# Shaping a minibinder for a Toprim domain protein

The starting design is a 93-residue minibinder aimed at a Toprim domain-containing protein from Zophobas morio. Every structure and binding effect described here is a model prediction, and none is an experimental finding.

Target sequence: MKFQEIILVEGKGDVERIKQAFPNDEIDFLISHGLGFNEKLLELCRQANESRGLIVFTDPDGPGNKIREKVNEYLNFKCKNAFIDKKKIVDHGKIGVAEAELVDIVEAIKNAVTFEGNNGETIS

Starting binder: DEDDYDVVTLERSVNDGDGPSVTGYPFIDPDGGSLFFDEDNFALYLDENGNIYDFNLSDVFPDLTYDDIIDLSPAERVEALEEIEEYVEDEFQ

A model of the two together, with the target as the first chain:
């Protein structure tokens, strides 16, 4: 099956891990390369979201959350977000998408929802 | 360098194994498609409908090197993207 949404991740390791979690699916990725952040990435995310939908699946750490915040703000919180459950971070905080259990990646992506609360649904 | 601040990777999945992946400086049309290409002129084109096509820029611009393409002016980039859109429609319809 081909995924409708394009998935934004931080690195090739994340891509490889997600492919392991969905070995029979075709998935297209945008890769931000971690520390890199620019207006071109934001605009590409907008194009992806408007054409096919975007799932933001960055690491549950400072840099990953910053990328997620900026992308969601640029898209008026109208993109989907996948999250690794924080309670499954078992080691010294080195749990990213590339290190997550495959079942947790499957669950994170299948449960991805828009970050819509007060700001992005219909009023703003 | 700016730690790849202008460089983004687009990867298109295929049914079996590794799909094409380009890390490059994208030419972006806010109202159209976006072109990703590397120093070997290997390109991915993300169109306005979300489809991703792979080709080599030498098939579109046989007389231009990578250095010629990366140095295009803003107006020339618009023209190049129009040529790429036509090429994609003709080749991949």
């Amino acid at each position: 099956m081909k995924f409708q949404e394009i998935i934004l991740v931080e690195g090739k390791g994340d891509v490889e891990r997600i492919k392991q979690a969905f070995p029979n699916d075709e998935i297209d990725f945008l890769i931000s390369h971690g520390l890199g952040f620019n207006e071109k990435l934001l605009e590409l995310c907008r194009q992806a979201n408007e054409s096919r939908g975007l799932i933001v699946f960055t690491d549950p750490d400072g840099p990953g959350n910053k990328i997620r915040e900026k992308v969601n703000e640029y898209l008026n919180f109208k993109c989907k977000n996948a999250f690794i459950d924080k309670k499954k971070i078992v080691d010294h905080g080195k749990i990213g998408v590339a290190e997550a259990e495959l079942v947790d990646i499957v669950e994170a992506i299948k449960n991805a929802v828009t970050f819509e609360g007060n700001n992005g649904e219909t009023i703003s | 360098d700016e730690d790849d601040y202008d460089v983004v990777t687009l990867e298109r999945s295929v049914n079996d194994g590794d799909g094409p992946s380009v890390t490059g400086y994208p030419f972006i049309d806010p109202d159209g498609g976006s072109l990703f290409f590397d120093e070997d002129n290997f390109a991915l084109y993300l169109d306005e409908n979300g489809n991703i096509y792979d080709f080599n820029l030498s098939d579109v611009f046989p007389d231009l090197t990578y250095d010629d393409i990366i140095d295009l002016s803003p107006a020339e980039r618009v023209e190049a993207l129009e040529e790429i859109e036509e090429y994609v429609e003709d080749e991949f319809q």

The binder lays its first strand alongside a target strand. Binder T9, E11 and the loop residue S13 make backbone hydrogen bonds with target I31, F29 and I27, respectively, while E11 also forms salt bridges with target K12 and K19.

The binder also leans on a target helix, with its V8, P26, I28 and F36 gathered around target L44. Further along, binder D29 and S34 hydrogen-bond to target Q47, and the backbones of binder P30 and G50 bond to target R46 and R52.

Each candidate makes one or more swaps in the binder and is compared with the parent, the best design so far.

## Candidate 1: L10->R, D29->A and E48->Q

Here L10->R, D29->A and E48->Q are examined together. Predicted binding is greatly diminished. In the parent, L10 grazes target F29 and L30, D29 bonds through its backbone to target Q47, and E48 brushes target S51. The variant cannot be placed reliably, so its contacts are unknown, though a charged arginine may sit poorly beside hydrophobic strand residues. The starting design remains the parent.

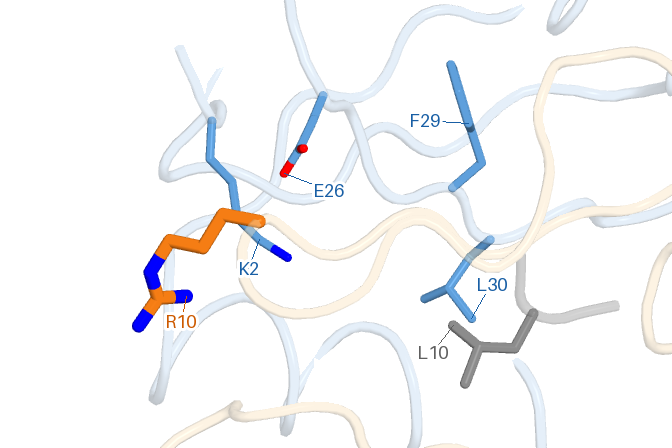
L10->R is laid onto the parent's pose near target K2, E26, F29 and L30, with the old side chain gray, the new one orange and target residues blue. Only one of the repeated predictions is pictured each time, with dashes for its possible hydrogen bonds; the discussion ignores those that don't recur across predictions.

## Candidate 2: E11->Y

As a result of E11->Y, predicted affinity is neither clearly gained nor lost. Glutamate's salt bridges with target K12 and K19 give way to a ring that rests against target V15, K19 and F29 and hydrogen-bonds to K19. The backbone bond to target F29 survives, and binder D18 picks up a salt bridge with target K19. This looks like an even trade, and the parent stays.

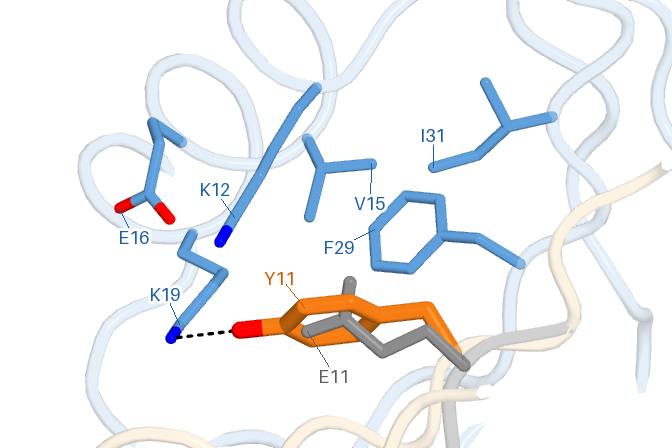
E11->Y is shown with target K12, V15, E16, K19, F29 and I31.

## Candidate 3: D29->L, P30->K and R77->L

Modelled engagement of the target by the D29->L, P30->K and R77->L variant wanes. L29 keeps the backbone bond to target Q47, but K30 loses proline's bond to target R46, and binder Y25 leaves target K40. Binder position 77 has no lasting contact either way. Proline's rigidity may help hold this loop in place, although its effect is not isolated.

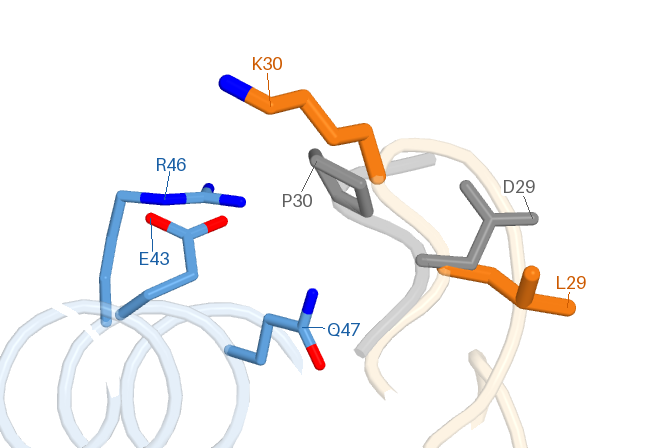
P30->K and D29->L are shown with target E43, R46 and Q47.

## Candidate 4: D6->E, E11->K and N15->G

With D6->E, E11->K and N15->G installed, the design is predicted to be an inferior binder. E6 sits more firmly against target N38, while G15 gives up asparagine's packing with target E26. K11 keeps the strand pairing and touches target V15, but replaces the salt bridges with a positive charge near target K19. That repulsion may help outweigh gains elsewhere, including a salt bridge from binder R12 to target D28.

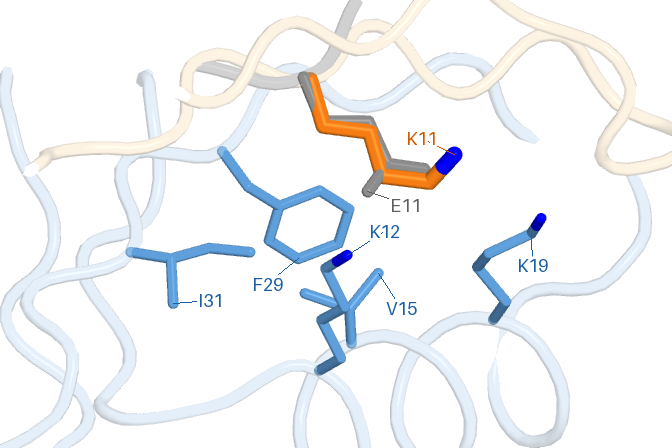
E11->K is shown with target K12, V15, K19, F29 and I31.

## Candidate 5: E11->Y, I28->W and P30->S

This candidate combines E11->Y, I28->W and P30->S. Computed binding is sharply diminished. Y11 makes the same contacts as in candidate 2. W28 keeps isoleucine's contact with target K40 but trades target L44 for E43, S30 loses the bond to target R46, and binder D29 lets go of target Q47. Since the tyrosine alone is about neutral, suspicion falls on the swaps facing this helix.

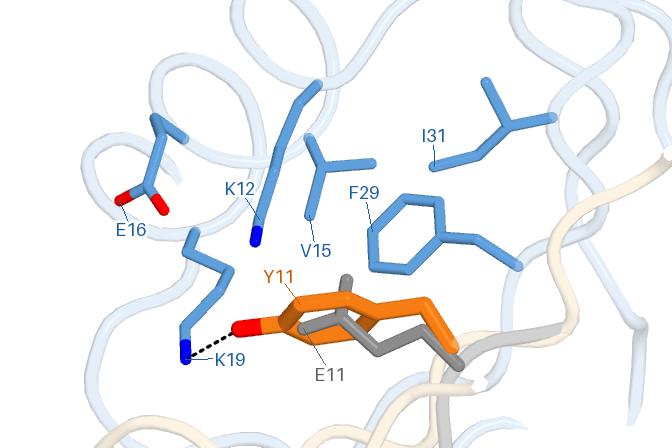
This candidate's E11->Y appears beside target K12, V15, E16, K19, F29 and I31.

## Candidate 6: G50->F

As a result of G50->F, predicted affinity is lost. Phenylalanine keeps glycine's backbone bond to target R52 and adds packing against target I6, Q47, A48 and R52. Elsewhere, however, binder Y5, E11 and Y25 lose their respective interactions with target N38, K19 and K40. The ring may be nudging the whole binder aside, so that local gains cost contacts further away.

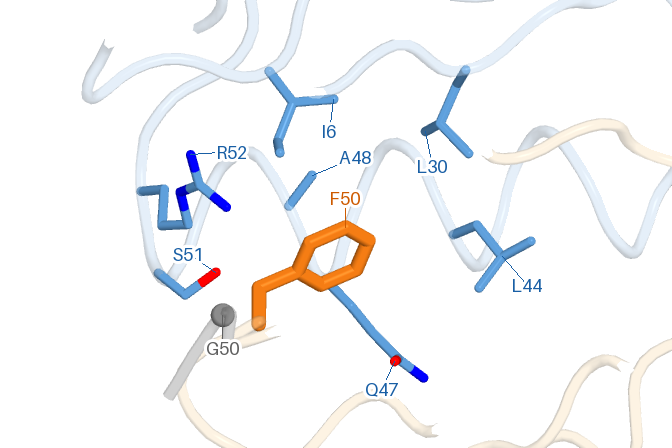
G50->F is shown among target I6, L30, L44, Q47, A48, S51 and R52.

## Candidate 7: E11->I, R12->S and S34->Q

Predicted engagement by the E11->I, R12->S and S34->Q variant falls steeply. The swaps remove the charge that pairs with target K12 and K19, shorten an arginine that skims target I27 and D28, and replace the serine bonded to target Q47. No dependable model of the complex emerges, so contacts cannot tell us which change matters most.

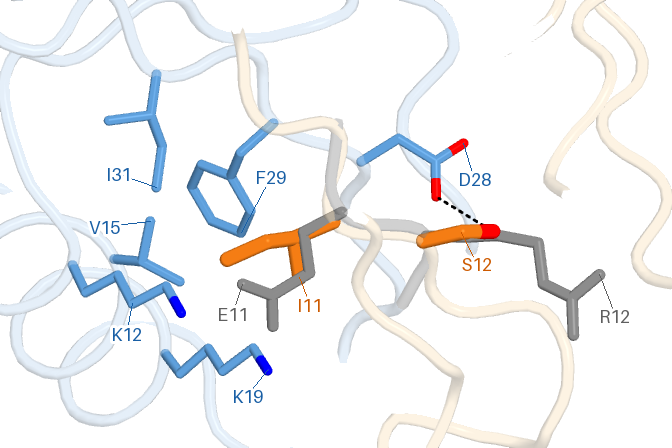
E11->I and R12->S are shown with target K12, V15, K19, D28, F29 and I31.

## Candidate 8: D3->R, T9->G and G50->E

With D3->R, T9->G and G50->E in place, the design is expected to be a weaker binder. G9 still pairs with the backbone of target I31, but loses threonine's packing against target I31 and H33 and its hydrogen bond to H33. Glycine also tends to destabilize strands. R3 loses a glancing contact with target L35, E50 adds packing with target S51 and R52, and binder P30 releases target R46. The cost may well be shared among the swaps.

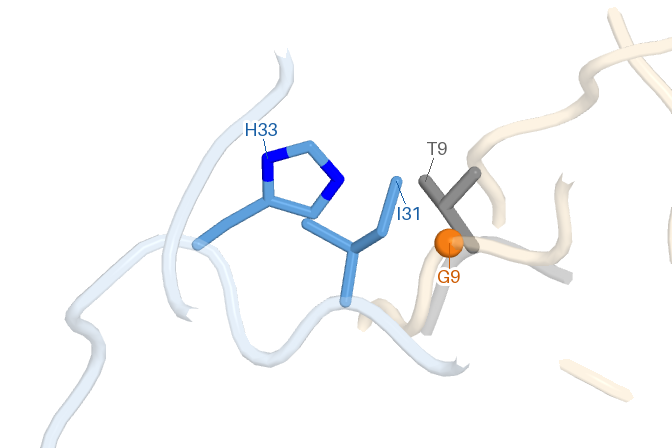
T9->G is shown beside target I31 and H33.

## Candidate 9: S13->G

Here S13->G is examined alone. Predicted binding is enhanced. Serine's packing and side-chain hydrogen bond with target I27 disappear, while the backbone bonds to target I27 and D28 remain and binder D18 gains a salt bridge with target K19. That bridge also appears in candidate 2 without a net benefit, so it is an incomplete explanation. Glycine may let the loop bend more comfortably as it leaves the strand. This design becomes the parent.

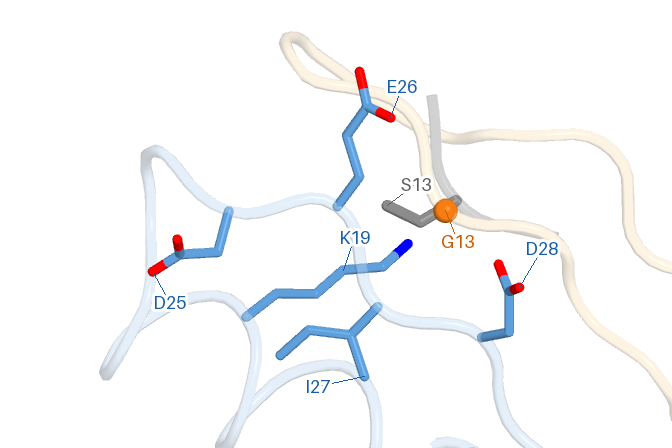
S13->G is shown with target K19, D25, E26, I27 and D28.

## Candidate 10: D3->L, V14->S and E48->K

As a result of D3->L, V14->S and E48->K, predicted affinity is gained. Before and after, binder position 3 has no stable contact, 14 only grazes target D25 and E26, and 48 brushes target S51. Target K19 exchanges its salt bridge with binder D18 for a bond to the backbone of binder G17. The contacts do not clearly explain the gain, and no single swap can take credit. All three join S13->G in the new parent.

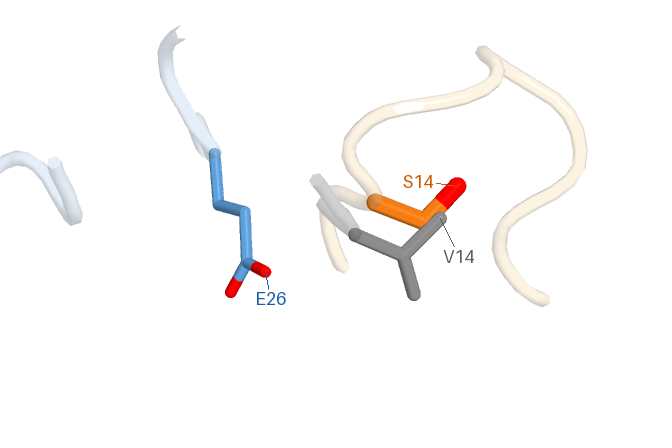
V14->S is shown near target E26.

## Candidate 11: V7->E, V8->T and S21->R

Modelled engagement by the V7->E, V8->T and S21->R variant is essentially unchanged. E7 stays on the fringe near target H33, and T8 keeps valine's contact with target L44 but not L41. R21 replaces serine's hydrogen bond to target K12 with packing and forms a salt bridge with target E16, while bringing positive charge close to target K12 and K19. Gains and losses appear to cancel, and the parent is kept.

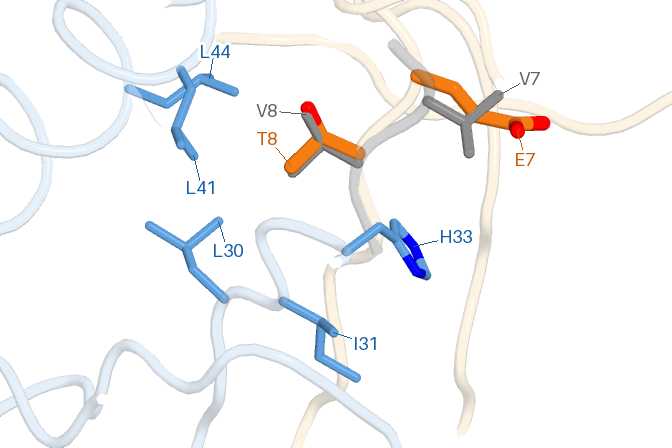
V8->T and V7->E are shown with target L30, I31, H33, L41 and L44.

## Candidate 12: Y5->L, I28->M and G50->V

With Y5->L, I28->M and G50->V installed, the design is predicted to be a far poorer binder. L5 brushes target N38 as tyrosine does, and M28 retains isoleucine's contacts with target K40, E43 and L44. V50 adds packing against target I6, Q47, A48, S51 and R52, but binder D29, P30 and S34 lose their hydrogen bonds to target Q47 and R46. Bulk at binder position 50 may be prying that network apart.

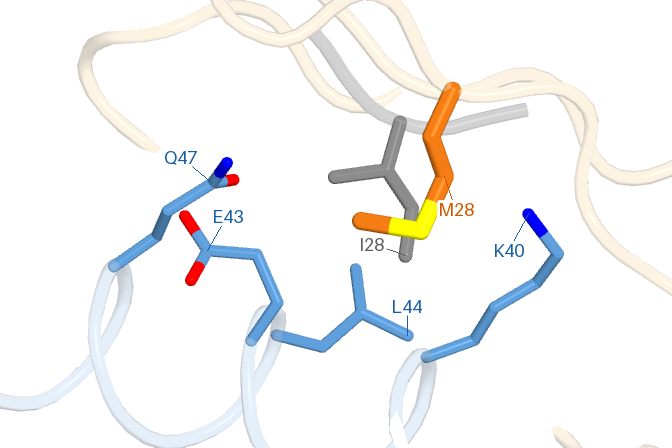
I28->M is shown with target K40, E43, L44 and Q47.

## Candidate 13: L10->A

Here the only swap is L10->A. Computed binding is greatly diminished. In the current parent, this first-strand leucine rests against target L30, whereas alanine hardly reaches target F29 or L30. Such a large penalty for a small contact change suggests that leucine fills an important hydrophobic space, and perhaps supports the binder's own fold too.

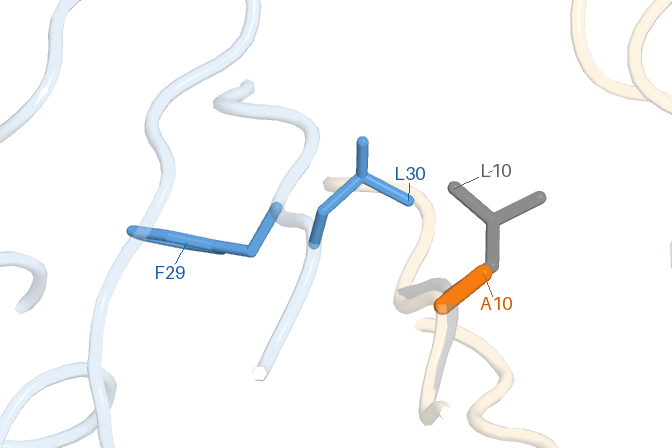
L10->A is shown beside target F29 and L30.

## Candidate 14: V8->L, E11->V and K48->E

After V8->L, E11->V and K48->E, predicted affinity is about where it was. L8 keeps target L41 and exchanges target L44 for S32 and K40. V11 gives up the salt bridge with target K19 but preserves the strand pairing and nestles against target F29 and I31, which may compensate. Binder position 48 still only skims target S51, and binder F36 loses touch with target L30. The swaps are not carried forward.

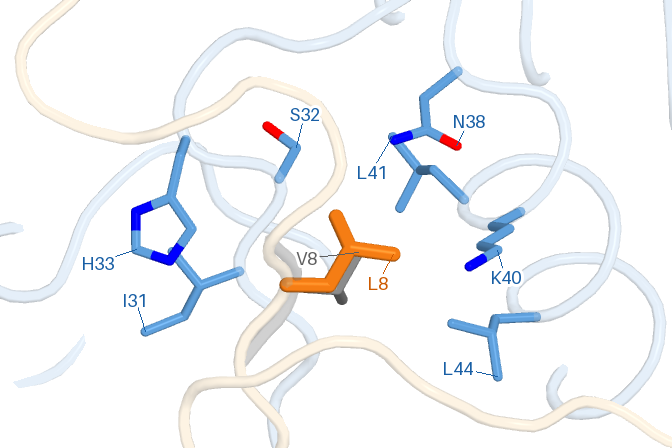
V8->L is shown among target I31, S32, H33, N38, K40, L41 and L44.

## Candidate 15: I28->Q, G33->L and G50->W

Predicted engagement by the I28->Q, G33->L and G50->W variant wanes dramatically. Q28 keeps target L44 but loses K40 and E43, and L33 loses a faint contact with target Q47. Where glycine offers only a backbone bond, W50 also spreads over target I6, L30 and the helix from L44 to R52. The bonds from binder D29, P30 and S34 vanish as in candidate 12, again suggesting crowding.

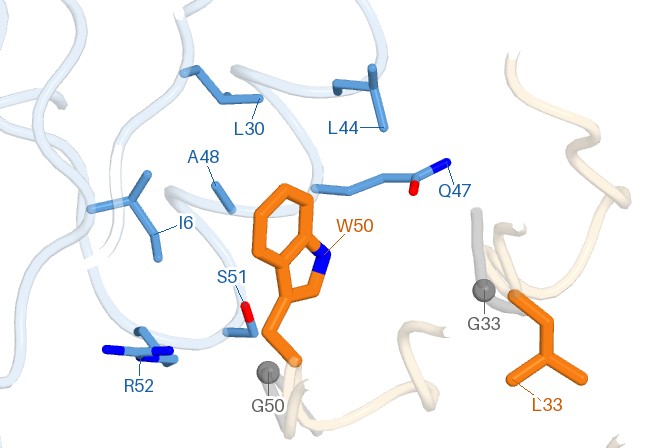
G50->W and G33->L are shown with target I6, L30, L44, Q47, A48, S51 and R52.

## Candidate 16: P20->S

With P20->S installed, the design is expected to be an inferior binder. Neither residue makes a lasting target contact from this loop position, but binder G17 loses its backbone bond to target K19. Proline may be working indirectly, stiffening the loop so that a neighbor can reach its partner.

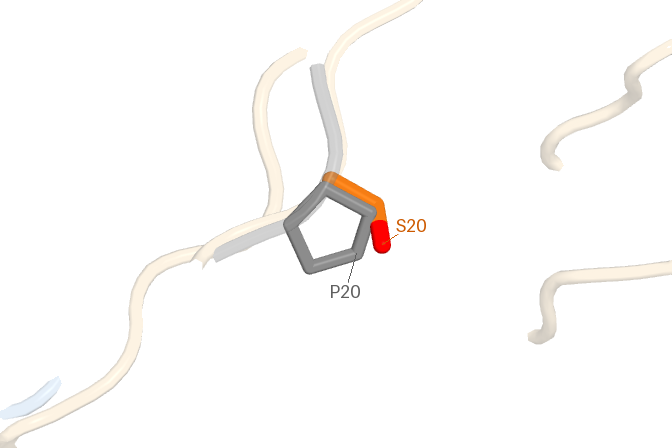
P20->S is shown with no target residue close enough to draw.

## Candidate 17: N15->G, P26->D and K48->H

Here N15->G, P26->D and K48->H are examined. Modelled binding is severely diminished. G15 replaces packing against target E26 with a backbone bond, and H48 remains marginal at target S51. D26 gains packing and a salt bridge with target K40 but abandons proline's contact with target L44. Binder P30 and F36 also lose target R46 and L30, respectively. The new charge pair may be poor compensation for disturbed hydrophobic packing.

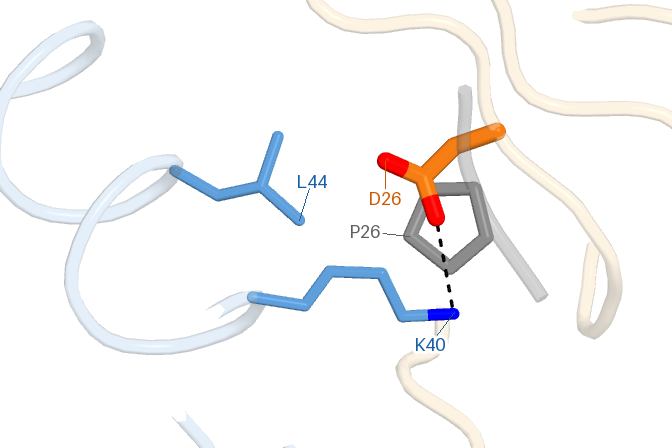
P26->D is shown with target K40 and L44.

## Candidate 18: D6->K, L10->F and P30->V

As a result of D6->K, L10->F and P30->V, a great deal of predicted affinity is lost. In the parent, D6 lightly touches target G36 and N38, L10 sits against target L30, and P30 bonds to target R46. The variant's placement is too uncertain to read new contacts. An oversized ring or a loosened loop could each contribute, and the parent stands.

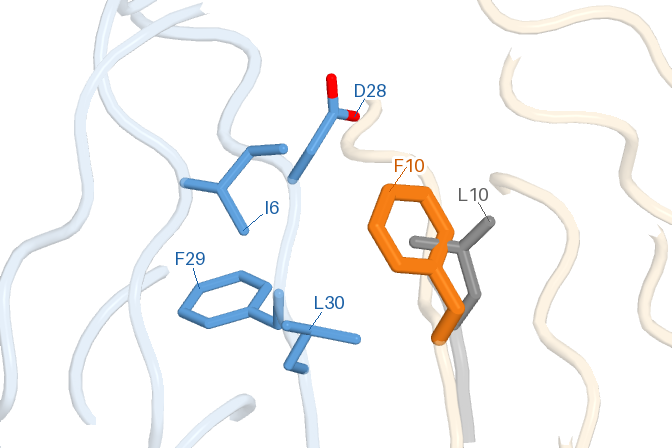
L10->F is shown with target I6, D28, F29 and L30.

## The resulting design

The best design is candidate 10, which carries D3->L, S13->G, V14->S and E48->K. It is predicted to bind far better than the starting design, and its interface is modelled with confidence.

Final binder: DELDYDVVTLERGSNDGDGPSVTGYPFIDPDGGSLFFDEDNFALYLDKNGNIYDFNLSDVFPDLTYDDIIDLSPAERVEALEEIEEYVEDEFQ

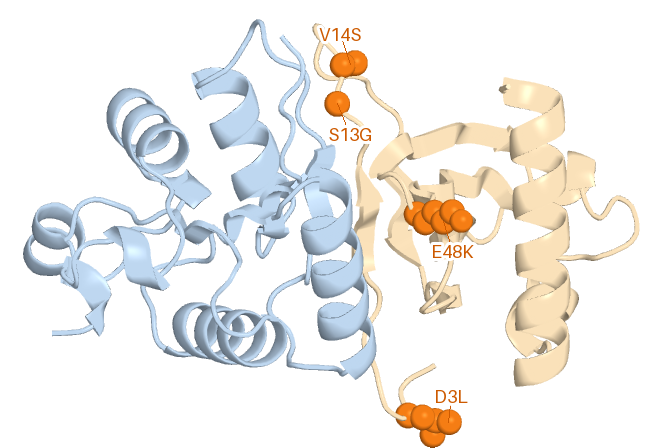
The whole complex shows the target in pale blue and the binder in pale orange, with side chains that differ from the start as orange spheres.

## What this target wants from a binder

The predictions favor backbone pairing with target I27, F29 and I31, supported by leucine at binder position 10. Alanine there is very costly, and arginine and phenylalanine both appear in much poorer combinations. Threonine at binder position 9 adds contacts with target I31 and H33. Binder position 11 is more forgiving, accepting glutamate, tyrosine or, in one combination, valine, although candidates with lysine or isoleucine fare worse. In the following binder loop, glycine is favored at 13 and proline at 20. Binder L3, S14 and K48 are supported only as a group.

Against the helix, the predictions favor hydrophobic binder residues around target L44: V8, P26, I28 and F36, with some latitude at position 8. They also favor keeping the hydrogen bonds from binder D29, P30 and S34 to target Q47 and R46. Every candidate replacing binder P26, I28 or P30 does worse, though always alongside other swaps.

Binder position 50 appears to need glycine. Each larger residue tried there adds local contacts, yet each belongs to a design with weaker predicted binding. The predictions argue against adding bulk or charge pairs at the expense of the packing and hydrogen bonds already in place.